# Designing a minibinder against a Crinkler effector protein

The target is a Crinkler effector protein N-terminal domain-containing protein from Rhizophagus irregularis, possibly just one domain of it: MQITLKCFVLGENLSNSFKVKIDTGDTVLDLKKLIFEKKKNDITSKYPSELKLWKVDIGKDDEEKRKILRNQSRYTSELEGTELSPDESISKSWHSTGNRQPKENSIHVIVRGKLD

The starting design is a 72-residue minibinder: SKREIEREIRQLRRQSDDLERSKQATDRKYKAEVKRNGRKSALAKQYDRQLASYSKQILVVLRQISKLKAQQ

Structure prediction before any mutation:
């Protein structure tokens, strides 16, 4: 079943957040491929597998976490995320119904490209 | 104690907001300077260093807030 995830690439402006549609039966690697296709001209990674992804839930009113995103290009534990492993199913993190749905108006995925 | 921690968090939030406003003002100057004279301008480079300094200060304040929240 299909869900929509709001993604943000570390170091970009928050206004450049973007949405990706994915099936909950797909893998995190499939999510990396979709993200890579949307952002390949804006990130330093050559391959989707080089992306690092974290599951987060950063609501529009979470000002402290949003200030972190505006002021830092590196992942930090104050974002309270869980790194997503490439082999795991999307359904481990999100469902299409119920309390495991991606929350509306939240950032769900933090993306980091390869660092030099 | 609990009230003192909440008071400190409110003060730190105000400080981070003031720093964000200062950063935004500097960012407007940086963008204007880049448009006029490019990123390699000495003044553009100075604004860029100021922006990095503000971001560092904001992150320090945010870490202080996080530590205080953990004490509650």
């Amino acid at each position: 079943m299909q869900i929509t995830l709001k993604c943000f690439v570390l170091g970009e402006n928050l206004s450049n957040s973007f949405k990706v549609k994915i099936d909950t039966g797909d893998t995190v690697l499939d999510l990396k491929k979709l993200i890579f296709e949307k952002k390949k001209n804006d990130i330093t990674s050559k391959y989707p597998s080089e992306l690092k992804l974290w599951k987060v839930d950063i609501g529009k009113d979470d000002e402290e976490k949003r200030k972190i995103l505006r002021n830092q290009s590196r992942y930090t534990s104050e974002l309270e995320g869980t790194e997503l492993s490439p082999d795991e199913s999307i359904s481990k993190s999100w469902h299409s119904t119920g309390n495991r749905q991606p929350k509306e108006n939240s950032i769900h995925v933090i993306v980091r490209g390869k660092l030099d | 104690s609990k009230r003192e921690i909440e008071r400190e968090i409110r003060q730190l939030r105000r400080q981070s907001d003031d720093l964000e406003r200062s950063k935004q003002a500097t960012d407007r100057k940086y963008k204007a300077e880049v448009k006029r004279n490019g990123r390699k301008s000495a003044l553009a480079k100075q604004y860029d260093r100021q922006l990095a300094s503000y971001s560092k200060q904001i992150l320090v304040v945010l870490r202080q807030i996080s530590k205080l929240k953990a004490q509650q």

The site comprises the target's helical residues Glu63, Glu64, Lys67, Ile68, Arg70, Asn71 and Glu78, along with loop residues Gln72 and Arg74. The binder faces it with two helices. All structures and changes in binding described here are computed, and none has been checked by measurement.

Each candidate edits the parent, the best design so far, and is compared with it. Edits are always to the binder, and carry forward only when the candidate becomes the new parent.

## Helix 1 and its partners on helix 2

What does Glu6Arg do, reversing a helix 1 charge that has no steady contact with the target?

Prediction: The modelled interface is essentially unchanged, and the parent stays. Arg6 makes no lasting contact either, so this position probably lies too far from the target for its charge to matter.

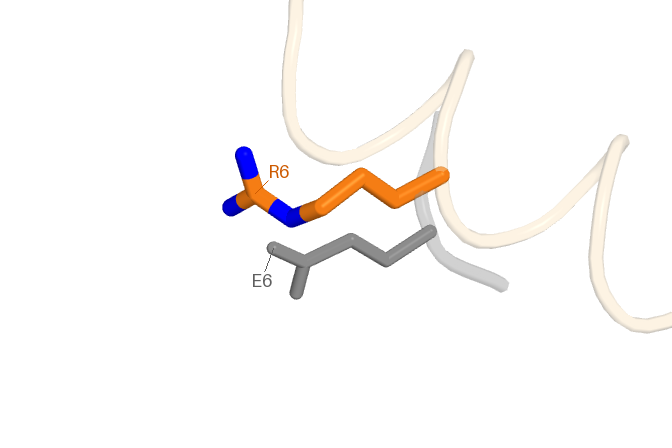
Glu6Arg, with no target residue near enough to draw; close-ups show the old side chain in gray, the new one in orange and target residues in blue. Here and below, any dashes link polar atoms that lie close in one sampled model; only those that persist from model to model count as bonds in the text.

How do Asp17Leu and Ile58Leu fare together? Asp17 on helix 1 forms a salt bridge with target Lys67, and Ile58 on helix 2 packs against target Asn71.

Prediction: The candidate is a far poorer predicted binder. Leu17 has no steady partner, while Leu58 still meets Asn71. Binder Ser55 stops packing there, although binder Leu59 gains target Ile68 and binder Arg63 pairs with target Glu78. The lost Lys67 salt bridge is a plausible cause, but neither edit is tested alone.

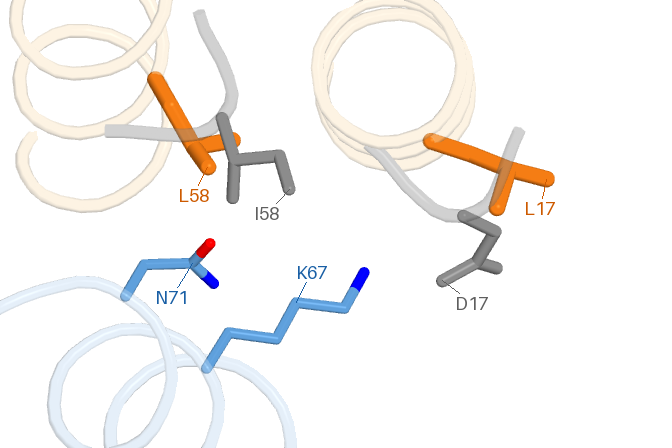
Asp17Leu and Ile58Leu beside target Lys67 and Asn71.

What follows from Lys23Gln with Ile65Leu? Lys23 on helix 1 hydrogen-bonds to target Asn71 and the backbone of target Arg70, while Ile65 on helix 2 only grazes target Glu64.

Prediction: The pair is expected to reduce affinity sharply. Gln23 keeps the Asn71 bond but loses the backbone one, and binder Glu20 loses its own bond to Asn71. Leu65 remains marginal, and binder Leu59 picks up target Ile68. The shorter, neutral glutamine may be unable to sustain this polar network, though the blame could be shared.

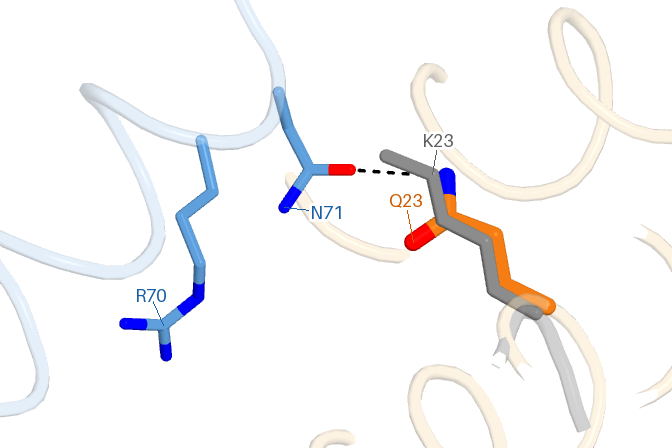
Lys23Gln beside target Arg70 and Asn71.

What if Asp17Arg and Glu20Gln replace two helix 1 acids? Asp17 pairs with target Lys67, and Glu20 forms a salt bridge with target Arg70 and a hydrogen bond with target Asn71.

Prediction: This candidate is much less likely to bind, by the model. It adopts a different pose, with Arg17 unpartnered and Gln20 just brushing target Ile68. Removing both negative charges and adding a positive one probably leaves the helix ill matched to Lys67 and Arg70.

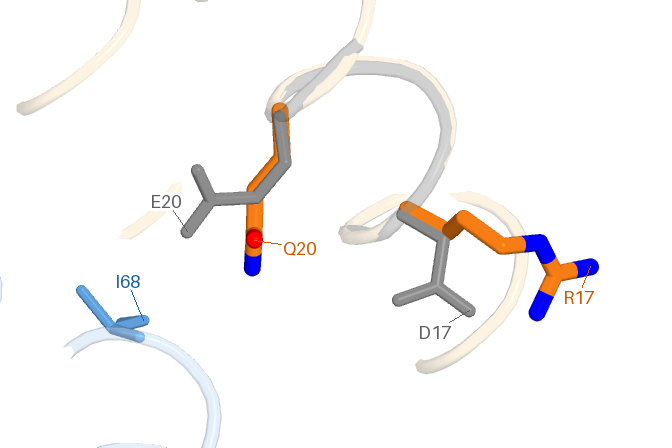
An overlay of Asp17Arg and Glu20Gln near target Ile68.

What about Glu20Asn alone, a shorter, neutral side chain in place of the link to target Arg70 and Asn71?

Prediction: The modelled interface deteriorates badly. The binder again sits differently, and Asn20 has only a glancing contact with target Ile68. Asparagine can hydrogen-bond but has neither glutamate's charge nor its reach, which suggests that Glu20 helps fix the binder's placement.

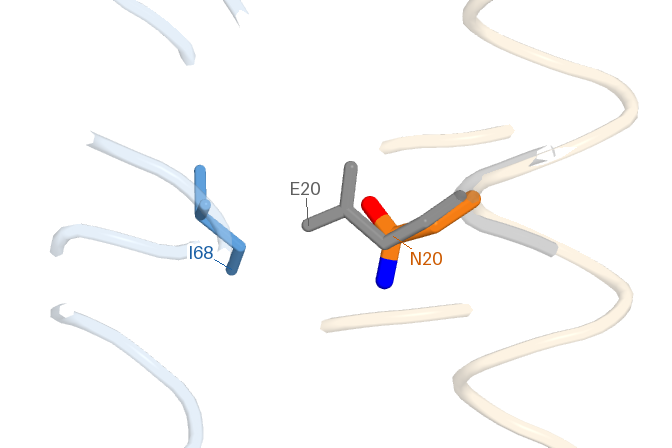
An overlay of Glu20Asn near target Ile68.

## The middle of the interface

What happens with Leu62Phe, at the helix 2 position that packs against target Glu64, Lys67 and Ile68?

Prediction: The candidate is predicted to bind far more weakly. No reliable pose emerges, so its contacts cannot be read. A rigid aromatic ring may simply be too bulky for the space between these target side chains.

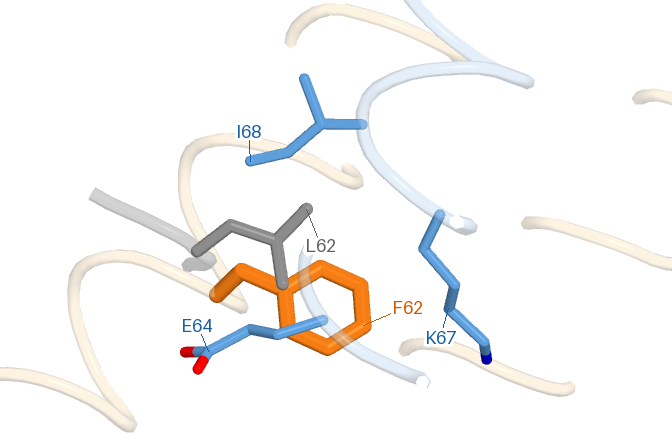
Leu62Phe with target Glu64, Lys67 and Ile68.

How does Arg13Glu combine with Glu20Asn? On helix 1, Arg13 forms a salt bridge with target Glu64, and Glu20 holds target Arg70 and Asn71.

Prediction: The result is a much poorer predicted binder, with no dependable placement on the target. Glu13 would set an acid against Glu64, which should repel it. However, Glu20Asn is already very costly alone, so the reversal's share is unknown.

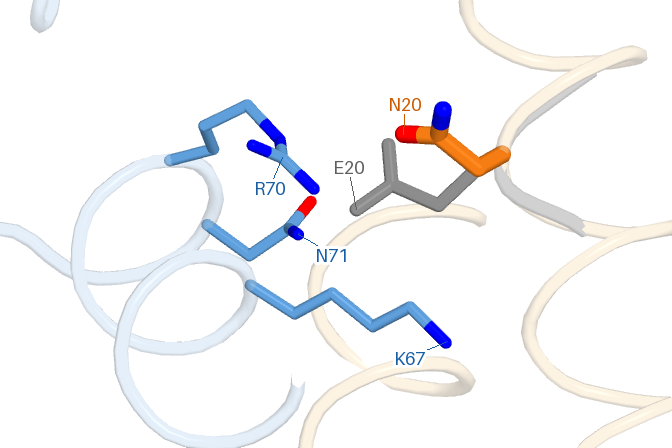
An overlay of Glu20Asn with target Lys67, Arg70 and Asn71.

What does Ser16Thr do, adding a methyl group to the helix 1 residue that hydrogen-bonds to target Lys67?

Prediction: The edit is expected to enhance affinity, and this candidate becomes the parent. Thr16 keeps the hydrogen bond and also packs against Lys67. Lysine has a long hydrocarbon stem beneath its charged tip, and threonine probably suits both, offering a methyl to one and a hydroxyl to the other.

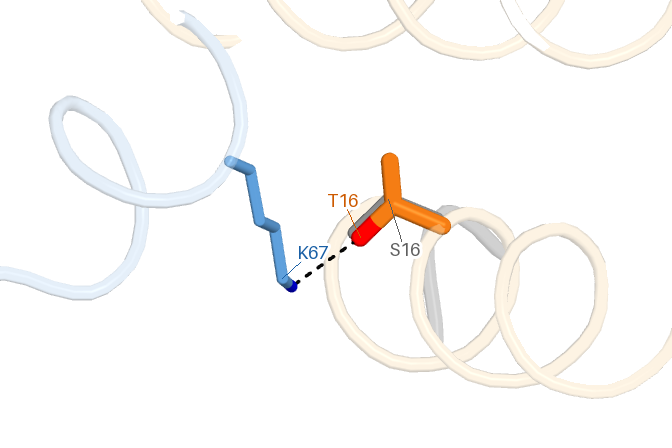
Ser16Thr beside target Lys67.

And Ser55Leu with Ser66Arg, both on helix 2? Ser55 packs on and hydrogen-bonds to target Asn71, whereas Ser66 hardly reaches target Glu78.

Prediction: The candidate is less likely to bind, by the model. Arg66 packs on Glu78 and pairs with target Glu80, and helix 1 gains contacts with target Glu63, Lys67 and Asn71. But Leu55 packs on Asn71 without a hydrogen bond, binder Ile58 and Leu59 both leave Asn71, and Leu59 also leaves target Gln72. The loosening around Asn71 seems to outweigh the gains.

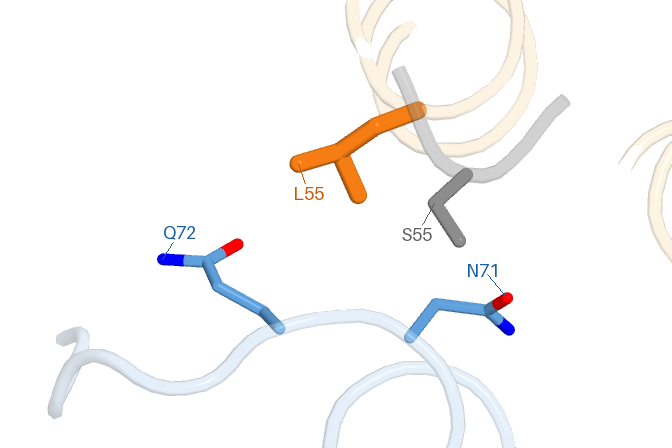
Ser55Leu beside target Asn71 and Gln72.

What comes of shortening two helix 2 side chains with Ile58Val and Leu62Val? Ile58 rests on target Asn71, and Leu62 on target Glu64, Lys67 and Ile68.

Prediction: The modelled interface improves, and both edits join Thr16 in the new parent. The valines keep the same packing partners, and binder Arg13 gains a salt bridge with target Glu63. Smaller side chains may let the helices settle closer to the target, though neither edit can be credited separately.

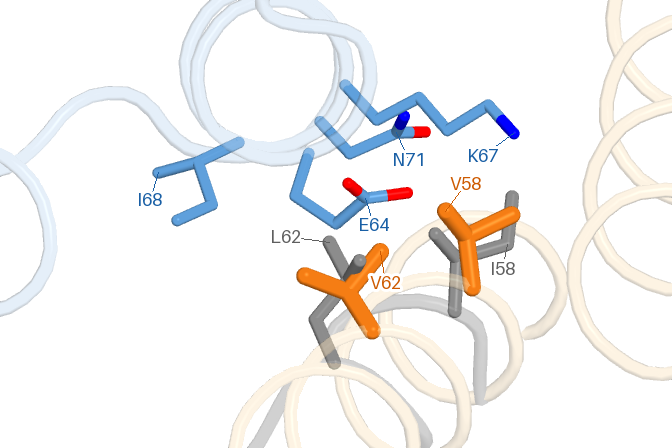
Ile58Val and Leu62Val with target Glu64, Lys67, Ile68 and Asn71.

What about Thr16Asp, which puts an acid where threonine packs on and hydrogen-bonds to target Lys67?

Prediction: A large drop in affinity is expected, and the model finds no convincing pose. Although aspartate could in principle pair with lysine, it lacks the hydroxyl that serine and threonine share. It may also be costly to bury next to binder Asp17 and Glu20.

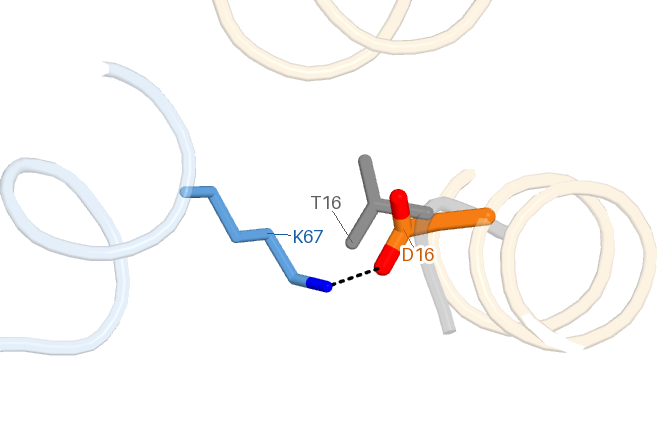
Thr16Asp beside target Lys67.

How do two helix 2 tyrosines fare, Val58Tyr and Arg63Tyr? Val58 packs against target Asn71, and in this parent binder Arg63 forms a salt bridge with target Glu78.

Prediction: This is a far poorer predicted binder, whose position on the target is uncertain. Tyr58 may crowd a spot that accommodates valine or isoleucine, and Tyr63 has no charge to offer Glu78. Either could be responsible.

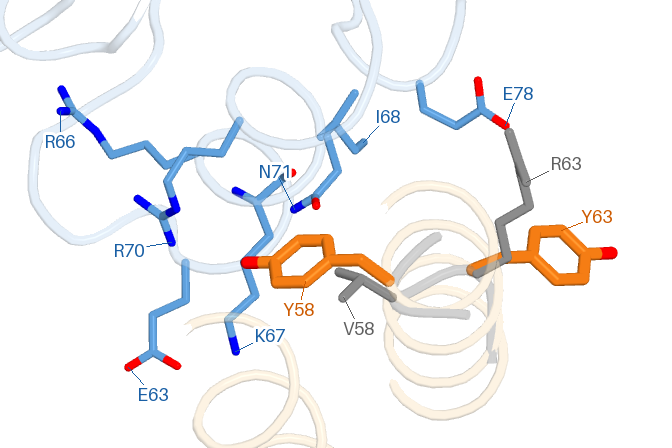
An overlay of Val58Tyr and Arg63Tyr with target residues including Lys67, Asn71 and Glu78.

## The charged flanks and the Gln72 loop

What follows from Arg13Phe and Leu59Gln? Arg13 on helix 1 now pairs with target Glu63 and Glu64, and Leu59 on helix 2 packs against target Ile68, Asn71 and Gln72.

Prediction: The modelled interface deteriorates greatly. Phe13 packs on target Glu63, Glu64 and Lys67 but cannot form salt bridges. Gln59 hydrogen-bonds to and packs on Gln72, giving up Ile68 and Asn71. Binder Ser55 loses its Asn71 bond, while binder Glu20 pairs with Lys67 and binder Ser66 bonds to Glu64. The new contacts apparently cannot replace the lost charge pairing and nonpolar packing.

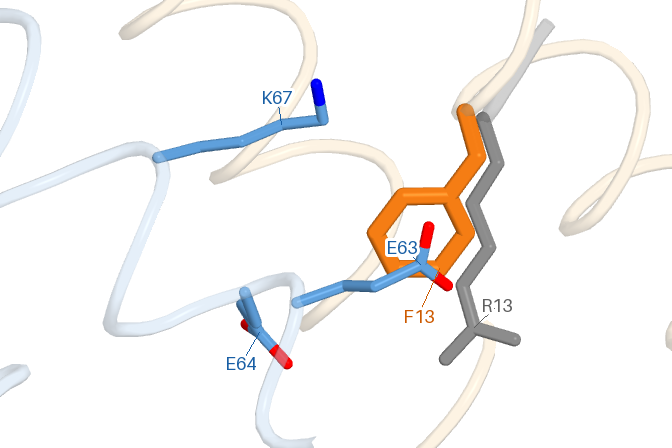
Arg13Phe with target Glu63, Glu64 and Lys67.

What if Asp17Glu lengthens the acid paired with target Lys67, while Glu20Tyr replaces the one holding target Arg70 and Asn71?

Prediction: The candidate is predicted to bind much more weakly, and no pose can be trusted. Position 17 keeps its charge, so losing the acid at 20 is the likelier cause, in line with Glu20Asn. Asp17Glu itself cannot be judged from this pair.

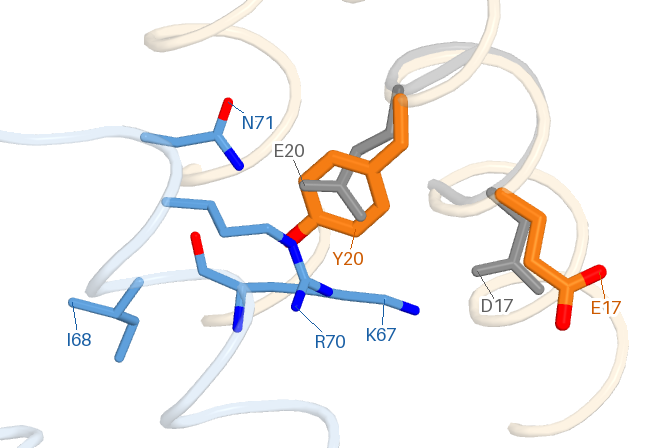
An overlay of Asp17Glu and Glu20Tyr with target Lys67, Ile68, Arg70 and Asn71.

How do Glu20Gly and Leu59Lys fare? Glu20 engages target Arg70 and Asn71, and Leu59 covers target Ile68, Asn71 and Gln72.

Prediction: Binding is far less likely, by the model, which cannot place the binder with confidence. Glycine removes the side chain that meets Arg70 and tends to destabilize helices, while Lys59 would bring a charge up to nonpolar Ile68. Both may contribute.

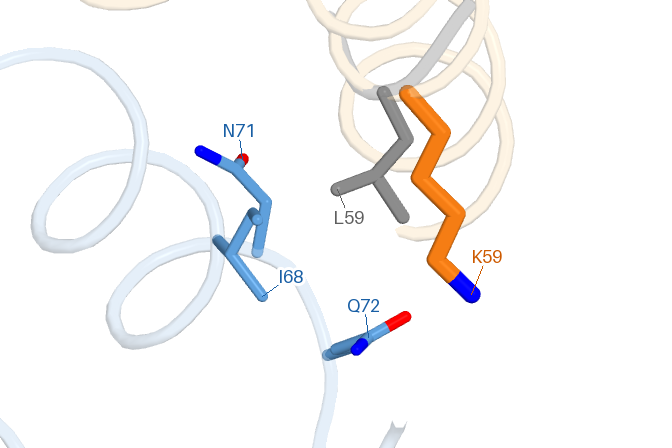
An overlay of Leu59Lys with target Ile68, Asn71 and Gln72.

What does exchanging charges through Glu20Arg and Arg63Glu do? Binder Glu20 pairs with target Arg70 and bonds to target Asn71, while binder Arg63 pairs with target Glu78.

Prediction: The exchange is expected to reduce affinity severely, and it yields no credible pose. The binder's net charge is unchanged, but each new residue would face a like charge in the parent's arrangement. Where the charges sit appears to matter more than their sum.

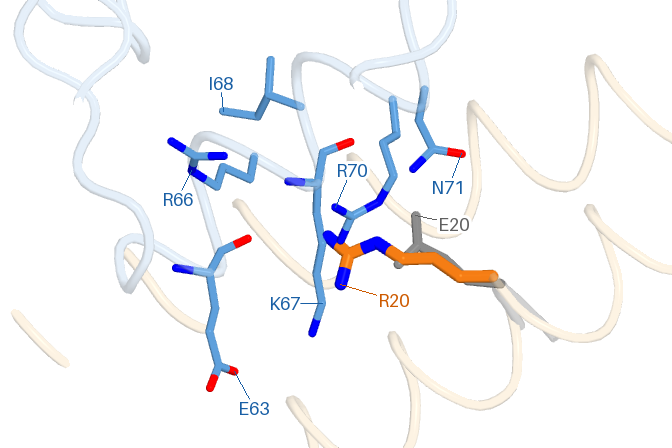
An overlay of Glu20Arg with target residues including Lys67, Arg70 and Asn71.

What about Glu20Gln alone, which keeps the length of the side chain meeting target Arg70 and Asn71 but removes its charge?

Prediction: This candidate is a much poorer predicted binder. The pose shifts, leaving Gln20 only faintly in touch with target Ile68, Gln72 and Glu78. Because glutamine is so close to glutamate in shape, this is the clearest sign that the negative charge itself matters.

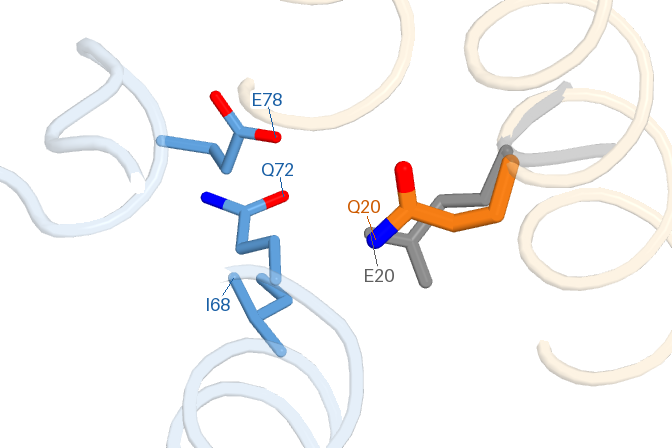
An overlay of Glu20Gln near target Ile68, Gln72 and Glu78.

What comes of Arg39Lys, in a binder loop, with Ser66Met on helix 2? Neither old residue has a steady target contact in this parent.

Prediction: The candidate is predicted to bind more tightly and becomes the parent, keeping both edits. Lys39 stays out of contact, but Met66 packs against target Glu64, Ile68 and Glu78. Binder Arg63 gains a hydrogen bond to target Gln72, while binder Asp17 comes near the like charge of target Glu63. Flexible methionine plausibly fills space that serine leaves empty, although it is not tested alone.

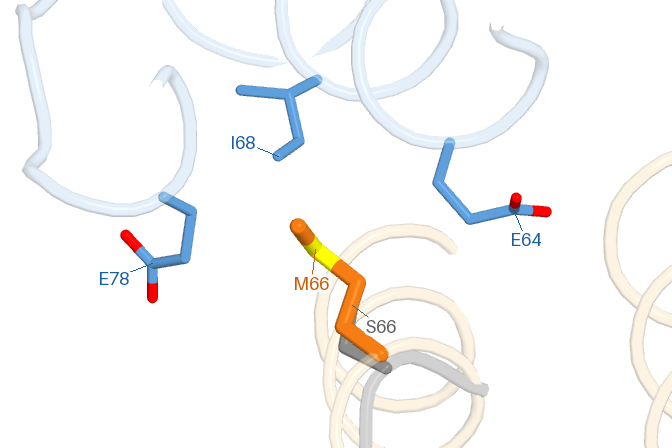
Ser66Met with target Glu64, Ile68 and Glu78.

## The complete interface

The best design overall carries Ser16Thr, Arg39Lys, Ile58Val, Leu62Val and Ser66Met. It is a far better predicted binder than the start, and its interface is modelled with confidence.

Its sequence is: SKREIEREIRQLRRQTDDLERSKQATDRKYKAEVKRNGKKSALAKQYDRQLASYSKQVLVVVRQIMKLKAQQ

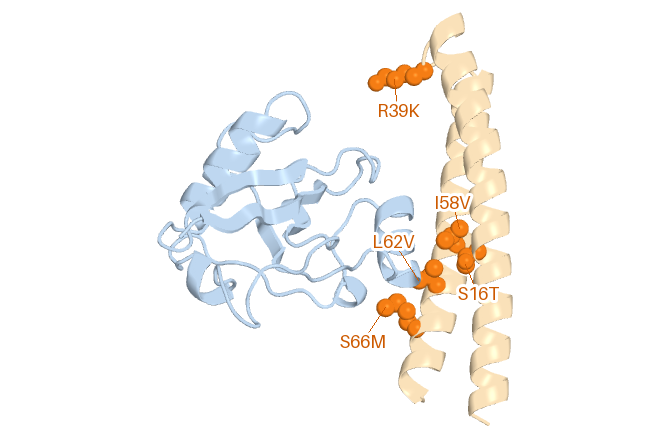
The whole final complex, with the target in pale blue, the binder in pale orange and side chains that differ from the start as orange spheres.

## What this target wants from a binder

The predictions favor matched charges around a compact nonpolar center. The strongest case is for binder Glu20, facing target Arg70 and Asn71: every candidate that replaces it fares far worse, even with glutamine. Beside it, Thr16 is favored for both bonding to and packing against target Lys67.

Other polar positions are best kept, though their edits come only in pairs. Binder Arg13 meets target Glu63 and Glu64, Asp17 meets target Lys67, and Arg63 meets target Glu78, while binder Lys23 and Ser55 hydrogen-bond to target Asn71. Binder Lys69 also pairs with target Glu64 but is never varied.

On helix 2, the predictions favor small aliphatic residues at 58 and 62, leucine at 59, and probably methionine at 66, which together cover target Ile68 and its neighbors. They disfavor an aromatic ring at 62 and possibly 58, aspartate at 16, polar replacements for Leu59, and reversals of the paired charges. New contacts are not enough if they come at the expense of the network around target Lys67, Arg70 and Asn71.